Redesigning a nanobody against thioredoxin

The target, thioredoxin: MAIDKVSDQSFDQDVLKSGSPVVVDFWAEWCGPCRMVAPILDEVSEELGDKLKIVKLNVDENPETASKYGIMSIPTLLLFKDGKIASRQVGAAPKAKLVQWINTSI

The starting binder, a nanobody (VHH): DVQLVESGGGLVQPGGSLRLSCAASGFNSDDYTLGWFRQAPGKEREFIGSIIWSDGTTFYAVSEKGRFTISRDNSKNTLYLQMNSLRPEDTAVYYCAARRRRSTRLWPYWGQGTLVTVSS

Predicted structure:
């Protein structure tokens, strides 16, 4: 299941105004650790189904949002609930850690 | 070491124009993206726009309404921000920032800022 892209232009509608919790994956095409996280997020998205929306934002193409939320490095995951940051996960991590982080935060 | 020094700030009347400069050094042969940010009193830092140094490609904040133009002069290693139709809400400290292309660190280099005050 492909994880949808969001942009600086769509962020408000697709993330902040979402009725479900949203995990945002801040990444770039050339970023090796970001590519290691991507398949893990695909698995998590399938396992959690409608409990969680996962999207990705390319920081090379969308510099504004990363700056607004203080993203200092990639990969970084932000969890949004009701339009506000509920938690963040900096750096790549194994699936078990990401699942635990998400489950304790939603 | 990358160094960024802003200049050109000052007091300007509403409706006026101002051009900010950012003198950049220490890039060696690496490519960078340079950007302009601002921070008004009591507000969070705000992205204005950026430029890829090698090819001149620009990005502007979604909220930007076309009053500001980013440019650069490679021969002088200088980034510019042209600001037109200034309003009191543009009062802020303006910062130049840089990011090495293809780095996992986002915006690690910052200047000290230059104050712009828009007031009658």
């Amino acid at each position: 299941m492909a994880i949808d892209k969001v942009s600086d232009q769509s962020f408000d509608q697709d993330v902040l105004k979402s009725g479900s919790p949203v995990v945002v994956d801040f990444w770039a095409e050339w970023c090796g650790p970001c590519r290691m996280v991507a398949p893990i997020l695909d698995e998590v998205s399938e396992e959690l189904g409608d409990k969680l929306k996962i999207v990705k934002l390319n920081v090379d193409e969308n510099p504004e949002t990363a700056s607004k939320y203080g993203i200092m490095s990639i990969p970084t995951l932000l969890l949004f609930k009701d339009g506000k940051i509920a938690s963040r996960q900096v750096g790549a991590a194994p699936k078990a850690k990401l699942v635990q982080w998400i489950n304790t935060s939603i | 070491d990358v160094q960024l020094v802003e200049s050109g700030g000052g007091l300007v009347q509403p409706g006026g124009s101002l051009r900010l400069s950012c003198a950049a050094s220490g890039f060696n042969s690496d490519d960078y993206t340079l950007g302009w940010f601002r921070q008004a009193p009591g507000k969070e830092r705000e992205f204005i726009g950026s430029i890829i140094w090698s090819d001149g490609t620009t990005f502007y904040a979604v909220s930007e309404k076309g009053r500001f133009t980013i440019s650069r002069d490679n021969s002088k290693n200088t980034l510019y921000l042209q600001m037109n139709s200034l309003r009191p809400e543009d009062t802020a400290v303006y910062y130049c920032a840089a990011r090495r292309r293809r780095s996992t660190r986002l915006w690690p280099y910052w200047g000290q800022g230059t104050l712009v005050t828009v007031s009658s």

Residues are numbered sequentially along each chain, not by an antibody scheme. All structures and changes in binding described here come from computation rather than experiment.

The binder's CDR3 loop lies against thioredoxin's surface loops. Binder Thr104 and Leu106 form backbone-to-backbone hydrogen bonds with target Ile74 and Met72, respectively. Binder Arg102 and Thr104 rest against target Trp30, and binder Arg99 makes a salt bridge with target Asp60. Alongside, binder Phe37, Phe47, Phe59, Ala61 and Val62 cover a patch formed by target Asp8, Gln9, Glu61, Pro63, Glu64 and Ser67. Each variant is made from, and compared with, the current lead, which at first is the starting design.

Q: What happens when R102L and S103N are made together in CDR3?

A: The variant ranks lower and is set aside. Binder Arg102 lies against target Trp30, whereas Leu102 only grazes it, as do both Ser103 and Asn103. Binder Thr104 also leaves Trp30. These losses seem to outweigh a new backbone hydrogen bond between binder Arg101 and Trp30 and a new contact between binder Leu106 and target Ile74, though neither replacement can be blamed alone.

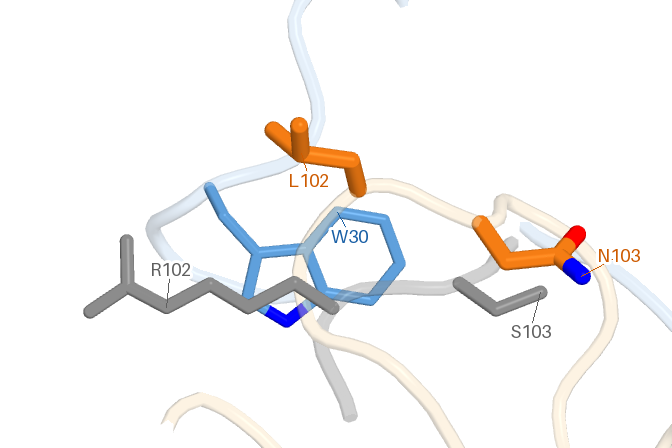
R102L and S103N near target Trp30, with old side chains in gray, new ones in orange and target residues in blue. In every panel, a dashed line is a polar contact in that particular model; the text counts only contacts that most of the models share.

Q: How does L106T, which puts a small polar side chain in CDR3, fare?

A: It ranks far lower, so Leu106 stays. The leucine nestles among target Val59, Ile71 and Met72, while the threonine variant cannot be placed reliably on the target. There are no new contacts to compare, but threonine is plausibly too short and polar for this hydrophobic patch.

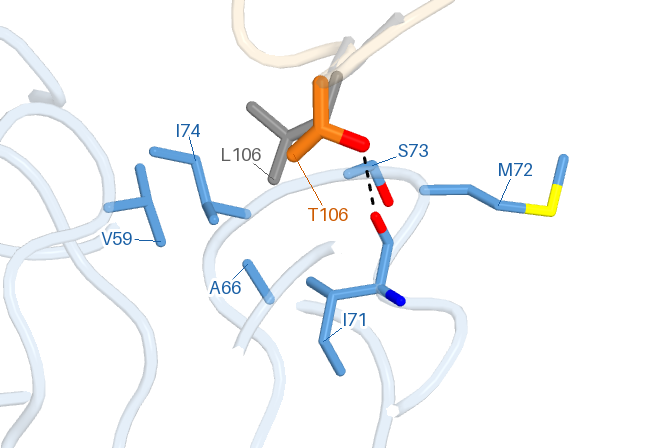
L106T with target Val59, Ile71, Met72 and Ile74.

Q: What does L106M do at the same position?

A: It is predicted to diminish binding and is not kept. Methionine preserves leucine's contacts, including the backbone hydrogen bond to target Met72, and also reaches target Ser73. The contacts do not explain the decline, though a more flexible side chain may cost more to hold in place.

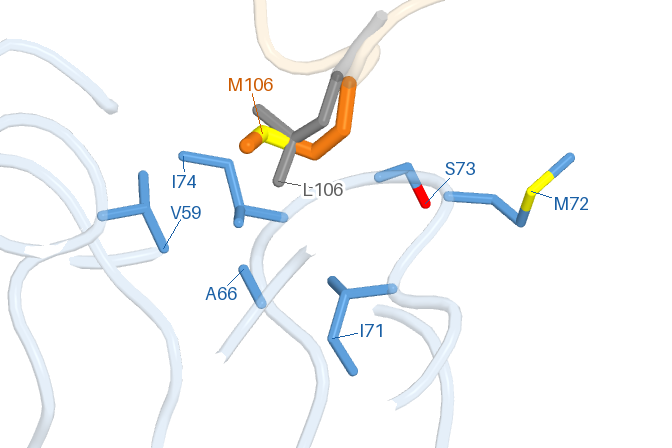
L106M with target Val59, Ile71, Met72 and Ser73.

Q: What follows from S103G, which removes a CDR3 side chain?

A: The variant ranks higher and becomes the current lead. Binder Ser103 only brushes target Trp30, and Gly103 only brushes target Ile74, but their neighbors rearrange. Binder Arg101 now lies against target Asp60 and forms a salt bridge with it, binder Thr104 trades Trp30 for target Pro33, and binder Phe37 leaves target Ser67. Glycine allows backbone angles that other residues resist, which may let the loop settle better.

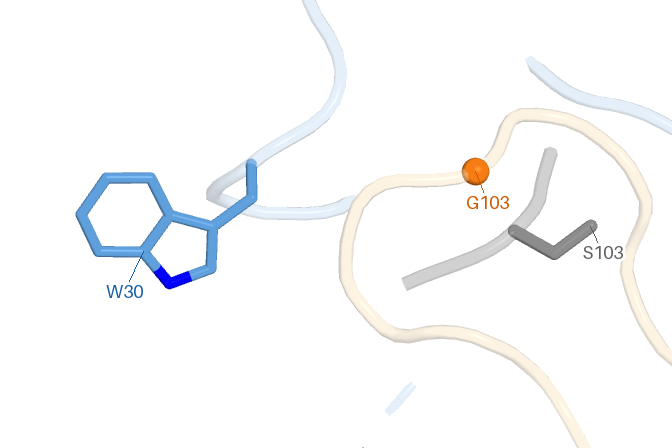
S103G near target Trp30.

Q: How does N28T in CDR1, paired with G103S, compare?

A: It ranks lower, and the current lead stands. Binder position 28 has no lasting contact with the target in either form. With serine back, binder Arg101 loses target Asp60, binder Thr104 returns from target Pro33 to Trp30, and binder Phe37 regains target Ser67. This reversal points to G103S as the likely cause.

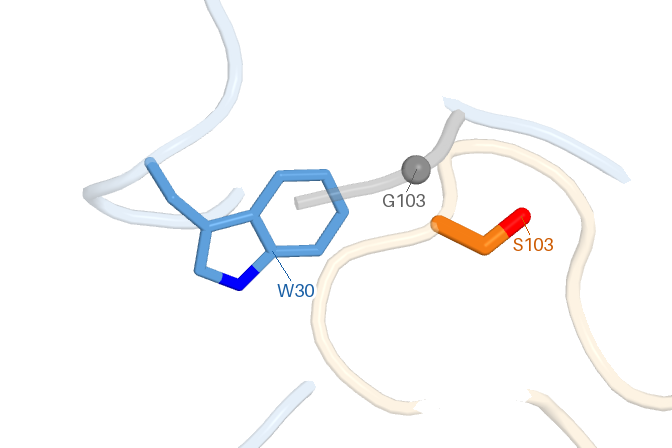
G103S near target Trp30.

Q: What about a long, charged side chain there, with G103K?

A: This variant is predicted to bind far more weakly, so Gly103 stays. Lysine hardly meets target Trp30, and the interface shifts as it does with serine, losing the salt bridge between binder Arg101 and target Asp60. The contacts do not explain the larger penalty, but the loop may have little room for bulk here.

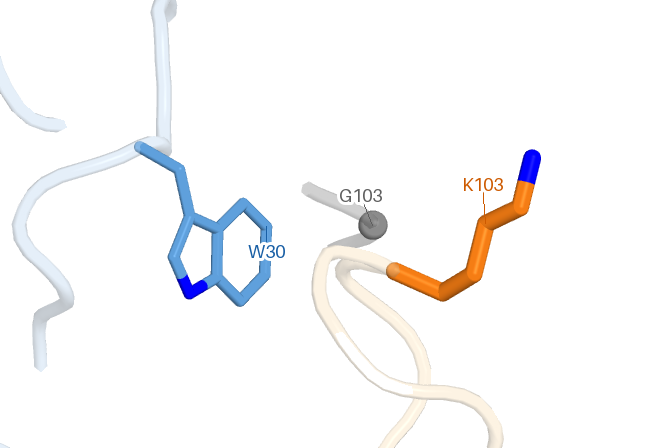
G103K near target Trp30.

Q: What comes of R99F, which exchanges a CDR3 charge for an aromatic ring?

A: The replacement is predicted to boost binding and is carried forward. Binder position 99 gives up its salt bridge with target Asp60 and sits against target Trp30 instead. Binder Leu106 gains Trp30 and loses target Ser73, binder Arg102 slips away from Trp30, and binder Phe59 reaches Asp60. Binder Arg101 fits less closely against Asp60 but keeps its salt bridge. A ring probably suits tryptophan's broad nonpolar face, and the aspartate still has a charged partner.

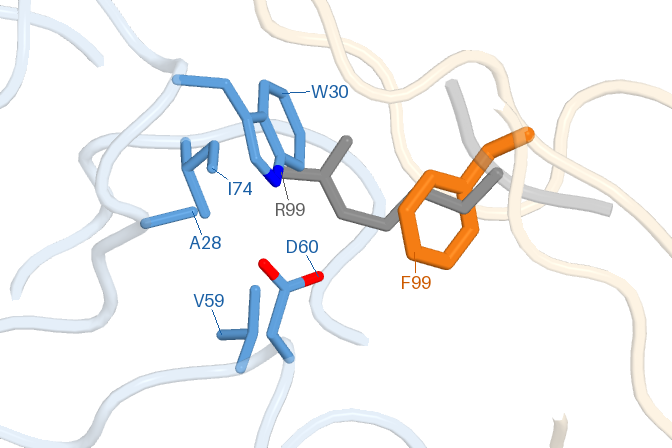
R99F with target Trp30, Val59, Asp60 and Ile74.

Q: How does T33S in CDR1 affect the design?

A: The ranking is about the same, and Thr33 is retained. Both residues sit at the fringe of target Asp60, so threonine's extra methyl group appears to contribute little.

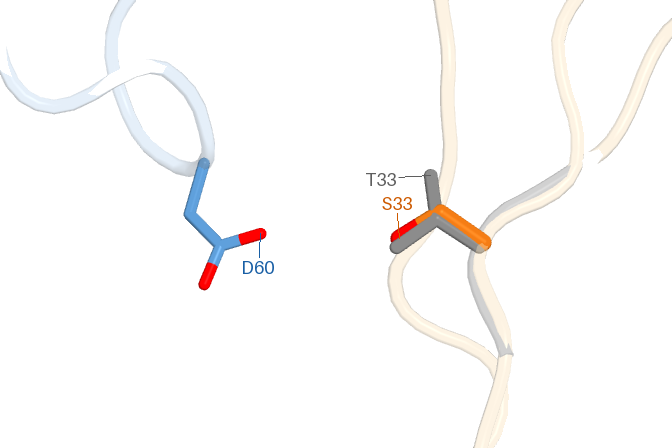
T33S near target Asp60.

Q: What happens with adjacent aromatic residues in CDR3, R102F and G103Y?

A: The pair ranks far lower and is dropped. Binder Phe102 engages target Trp30 more closely than Arg102 does, while Tyr103 only skims it and lacks glycine's faint contact with target Cys31. Binder Leu106 loses both Trp30 and target Ile74. Bulk at 103 may distort the loop, consistent with G103K, but this variant does not separate the replacements.

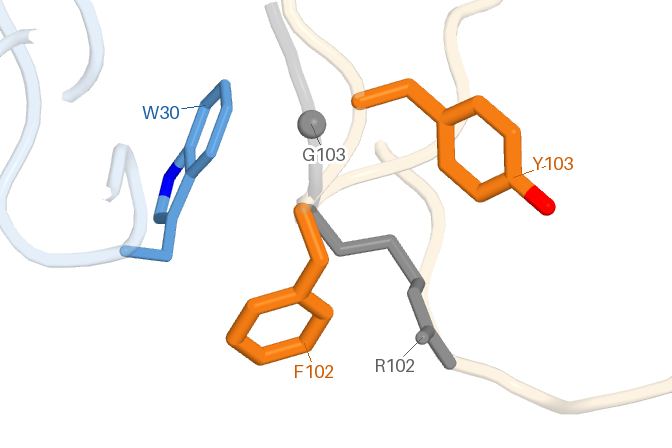
R102F and G103Y near target Trp30.

Q: Where does L106I, which moves the side chain's branch point, rank?

A: It is about level with the current lead, which keeps Leu106. Isoleucine loses target Val59 but still meets target Trp30, Ile71, Met72 and Ile74, and the backbone hydrogen bond persists. Given the threonine and methionine results, the patch seems to prefer a branched hydrocarbon of leucine's size.

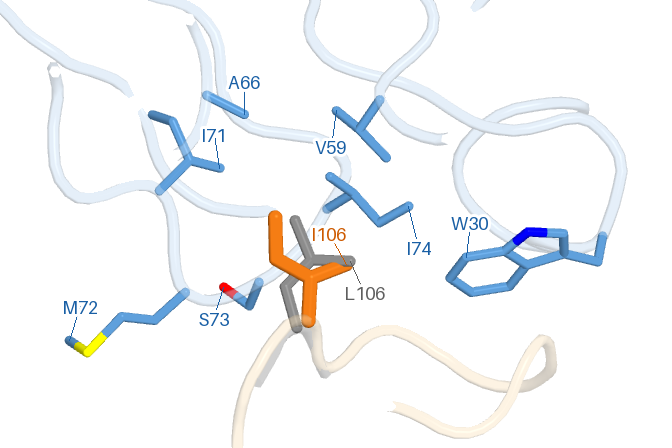
L106I with target Trp30, Val59, Ile71, Met72 and Ile74.

Q: What is the effect of removing a CDR3 charge with R102M?

A: Predicted binding is essentially unchanged, and the replacement is not adopted. In this lead, binder Arg102 makes only glancing contact with target Trp30, and methionine does likewise. The charge here therefore seems to matter little.

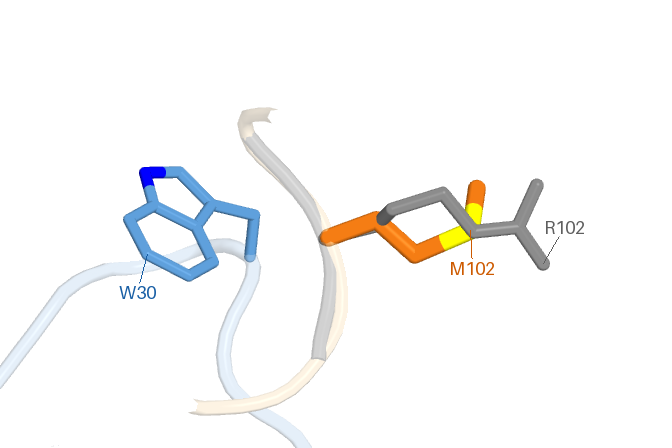
R102M near target Trp30.

Q: How do T57S in CDR2 and R102K in CDR3 fare together?

A: The variant is predicted to bind more tightly and becomes the current lead. Neither threonine nor serine at binder position 57 holds a steady contact, and Lys102, like arginine, merely grazes target Trp30. Binder Ile52 takes over from binder Phe59 against target Asp60. A subtle shift of CDR2 may help, but the contacts offer no clear explanation, and neither replacement can take the credit alone.

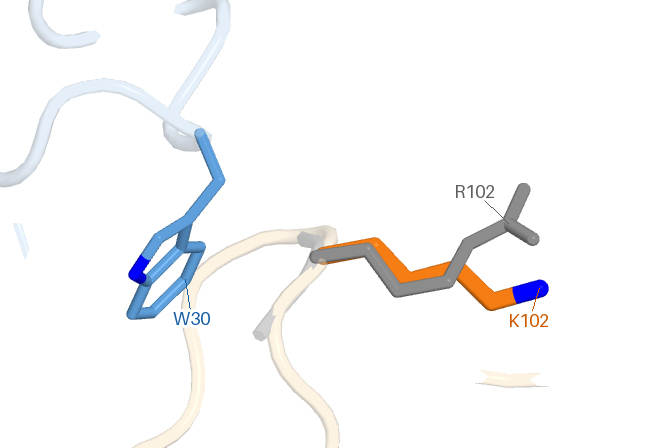
R102K near target Trp30.

Q: What does R105L, a hydrophobic replacement in CDR3, do?

A: It leaves the ranking about where it is, so Arg105 stays. Either side chain is only marginally in touch with target Trp30, Met72 and Ser73. Leucine presumably buries too little surface here to add anything.

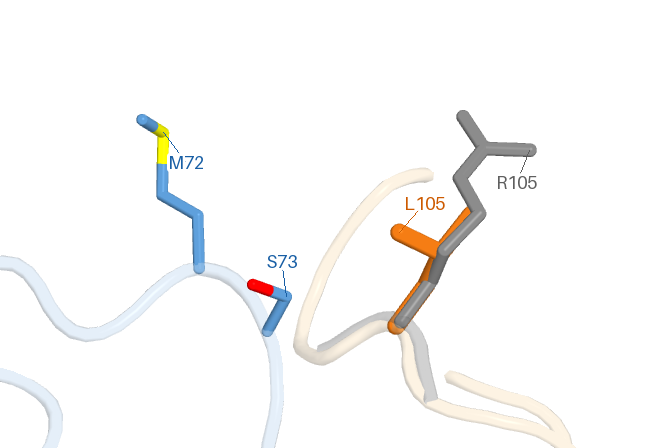
R105L near target Met72 and Ser73.

Q: What results from the CDR3 charge reversal R100D combined with G103S?

A: The combination is predicted to diminish binding and is discarded. Binder Asp100 lacks even the faint contact that Arg100 has with target Trp30. Binder Ser103 still brushes Trp30 but not target Cys31, and binder Thr104 loses its snug fit against target Ile74. Losing glycine is a likely cause, while the effect of the charge reversal remains unresolved.

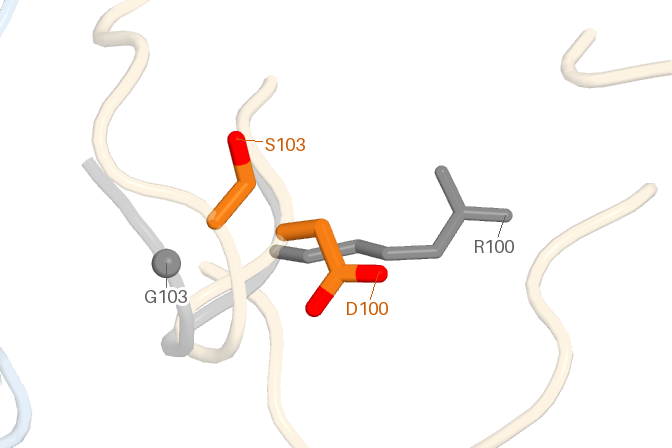
R100D and G103S, with no target residue close enough to be drawn.

Q: And if G103S is paired with L34M in CDR1?

A: This variant ranks lower, leaving the current lead in place. Neither leucine nor methionine at binder position 34 stays in contact with the target. Binder position 103 again loses its light touch on target Cys31, and binder Thr104 again loosens from target Ile74. The same pattern with a different partner replacement strengthens the case against serine.

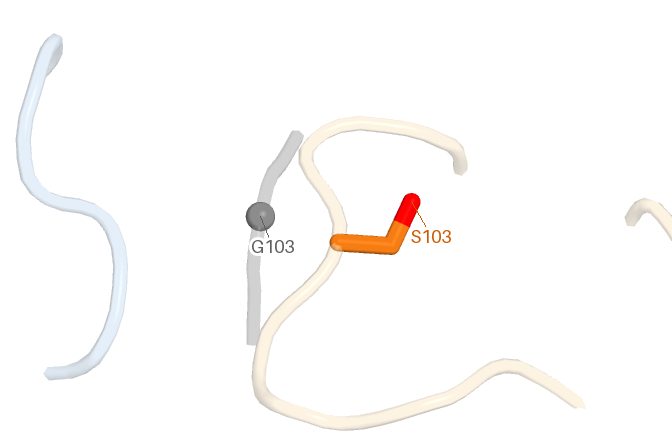
G103S, with no target residue close enough to be drawn.

Q: What happens when F99R and K102R restore the starting arginines?

A: The variant is predicted to bind more weakly, so Phe99 and Lys102 remain. Binder Arg99 regains its salt bridge with target Asp60, against which binder Arg101 draws closer as binder Ile52 withdraws. Binder Arg102 returns to target Trp30, but binder positions 99, 101 and 106 lose their hold on that ring. Together with the earlier R99F result, this suggests that enclosing Trp30 is worth more than another salt bridge to Asp60.

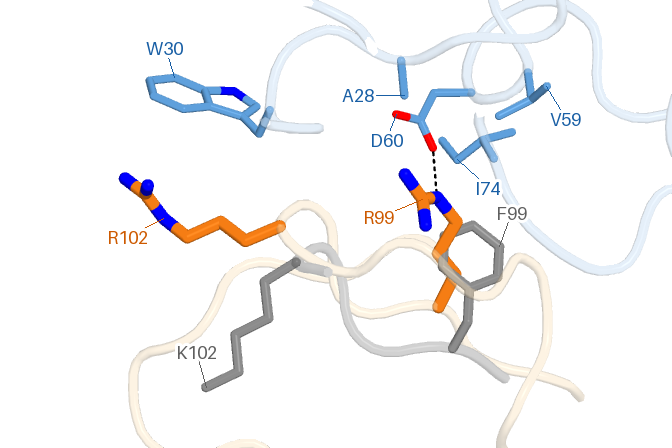
F99R and K102R with target Trp30, Val59, Asp60 and Ile74.

The best design overall carries T57S, R99F, R102K and S103G. It ranks far higher than the start, and its interface is predicted with confidence.

Its sequence: DVQLVESGGGLVQPGGSLRLSCAASGFNSDDYTLGWFRQAPGKEREFIGSIIWSDGSTFYAVSEKGRFTISRDNSKNTLYLQMNSLRPEDTAVYYCAAFRRKGTRLWPYWGQGTLVTVSS

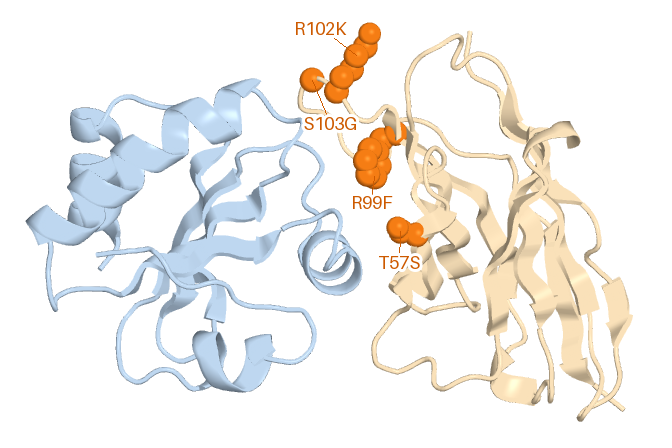
The whole final complex, with the target in pale blue, the binder in pale orange and side chains that differ from the start as orange spheres.

The predictions favor a binder that surrounds target Trp30 and fills the hydrophobic patch beside it. That calls for an aromatic ring at binder position 99 and leucine or isoleucine at 106, with the backbone at 104 and 106 hydrogen-bonded to target Ile74 and Met72. Glycine at binder position 103 appears to let Arg101 supply a positive charge to target Asp60. Outside CDR3, the nonpolar binder residues Phe47, Ile52, Phe59, Ala61 and Val62 carry the modelled interface around target Asp60, Pro63 and Glu64, although no variant tests them.

Binder positions 33 and 105 tolerate the replacements tried, as does 102 when changed to methionine or lysine with Phe99 present. The predictions argue against serine or anything larger at 103, a short polar or long flexible side chain at 106, and giving up the ring at 99 for an extra salt bridge.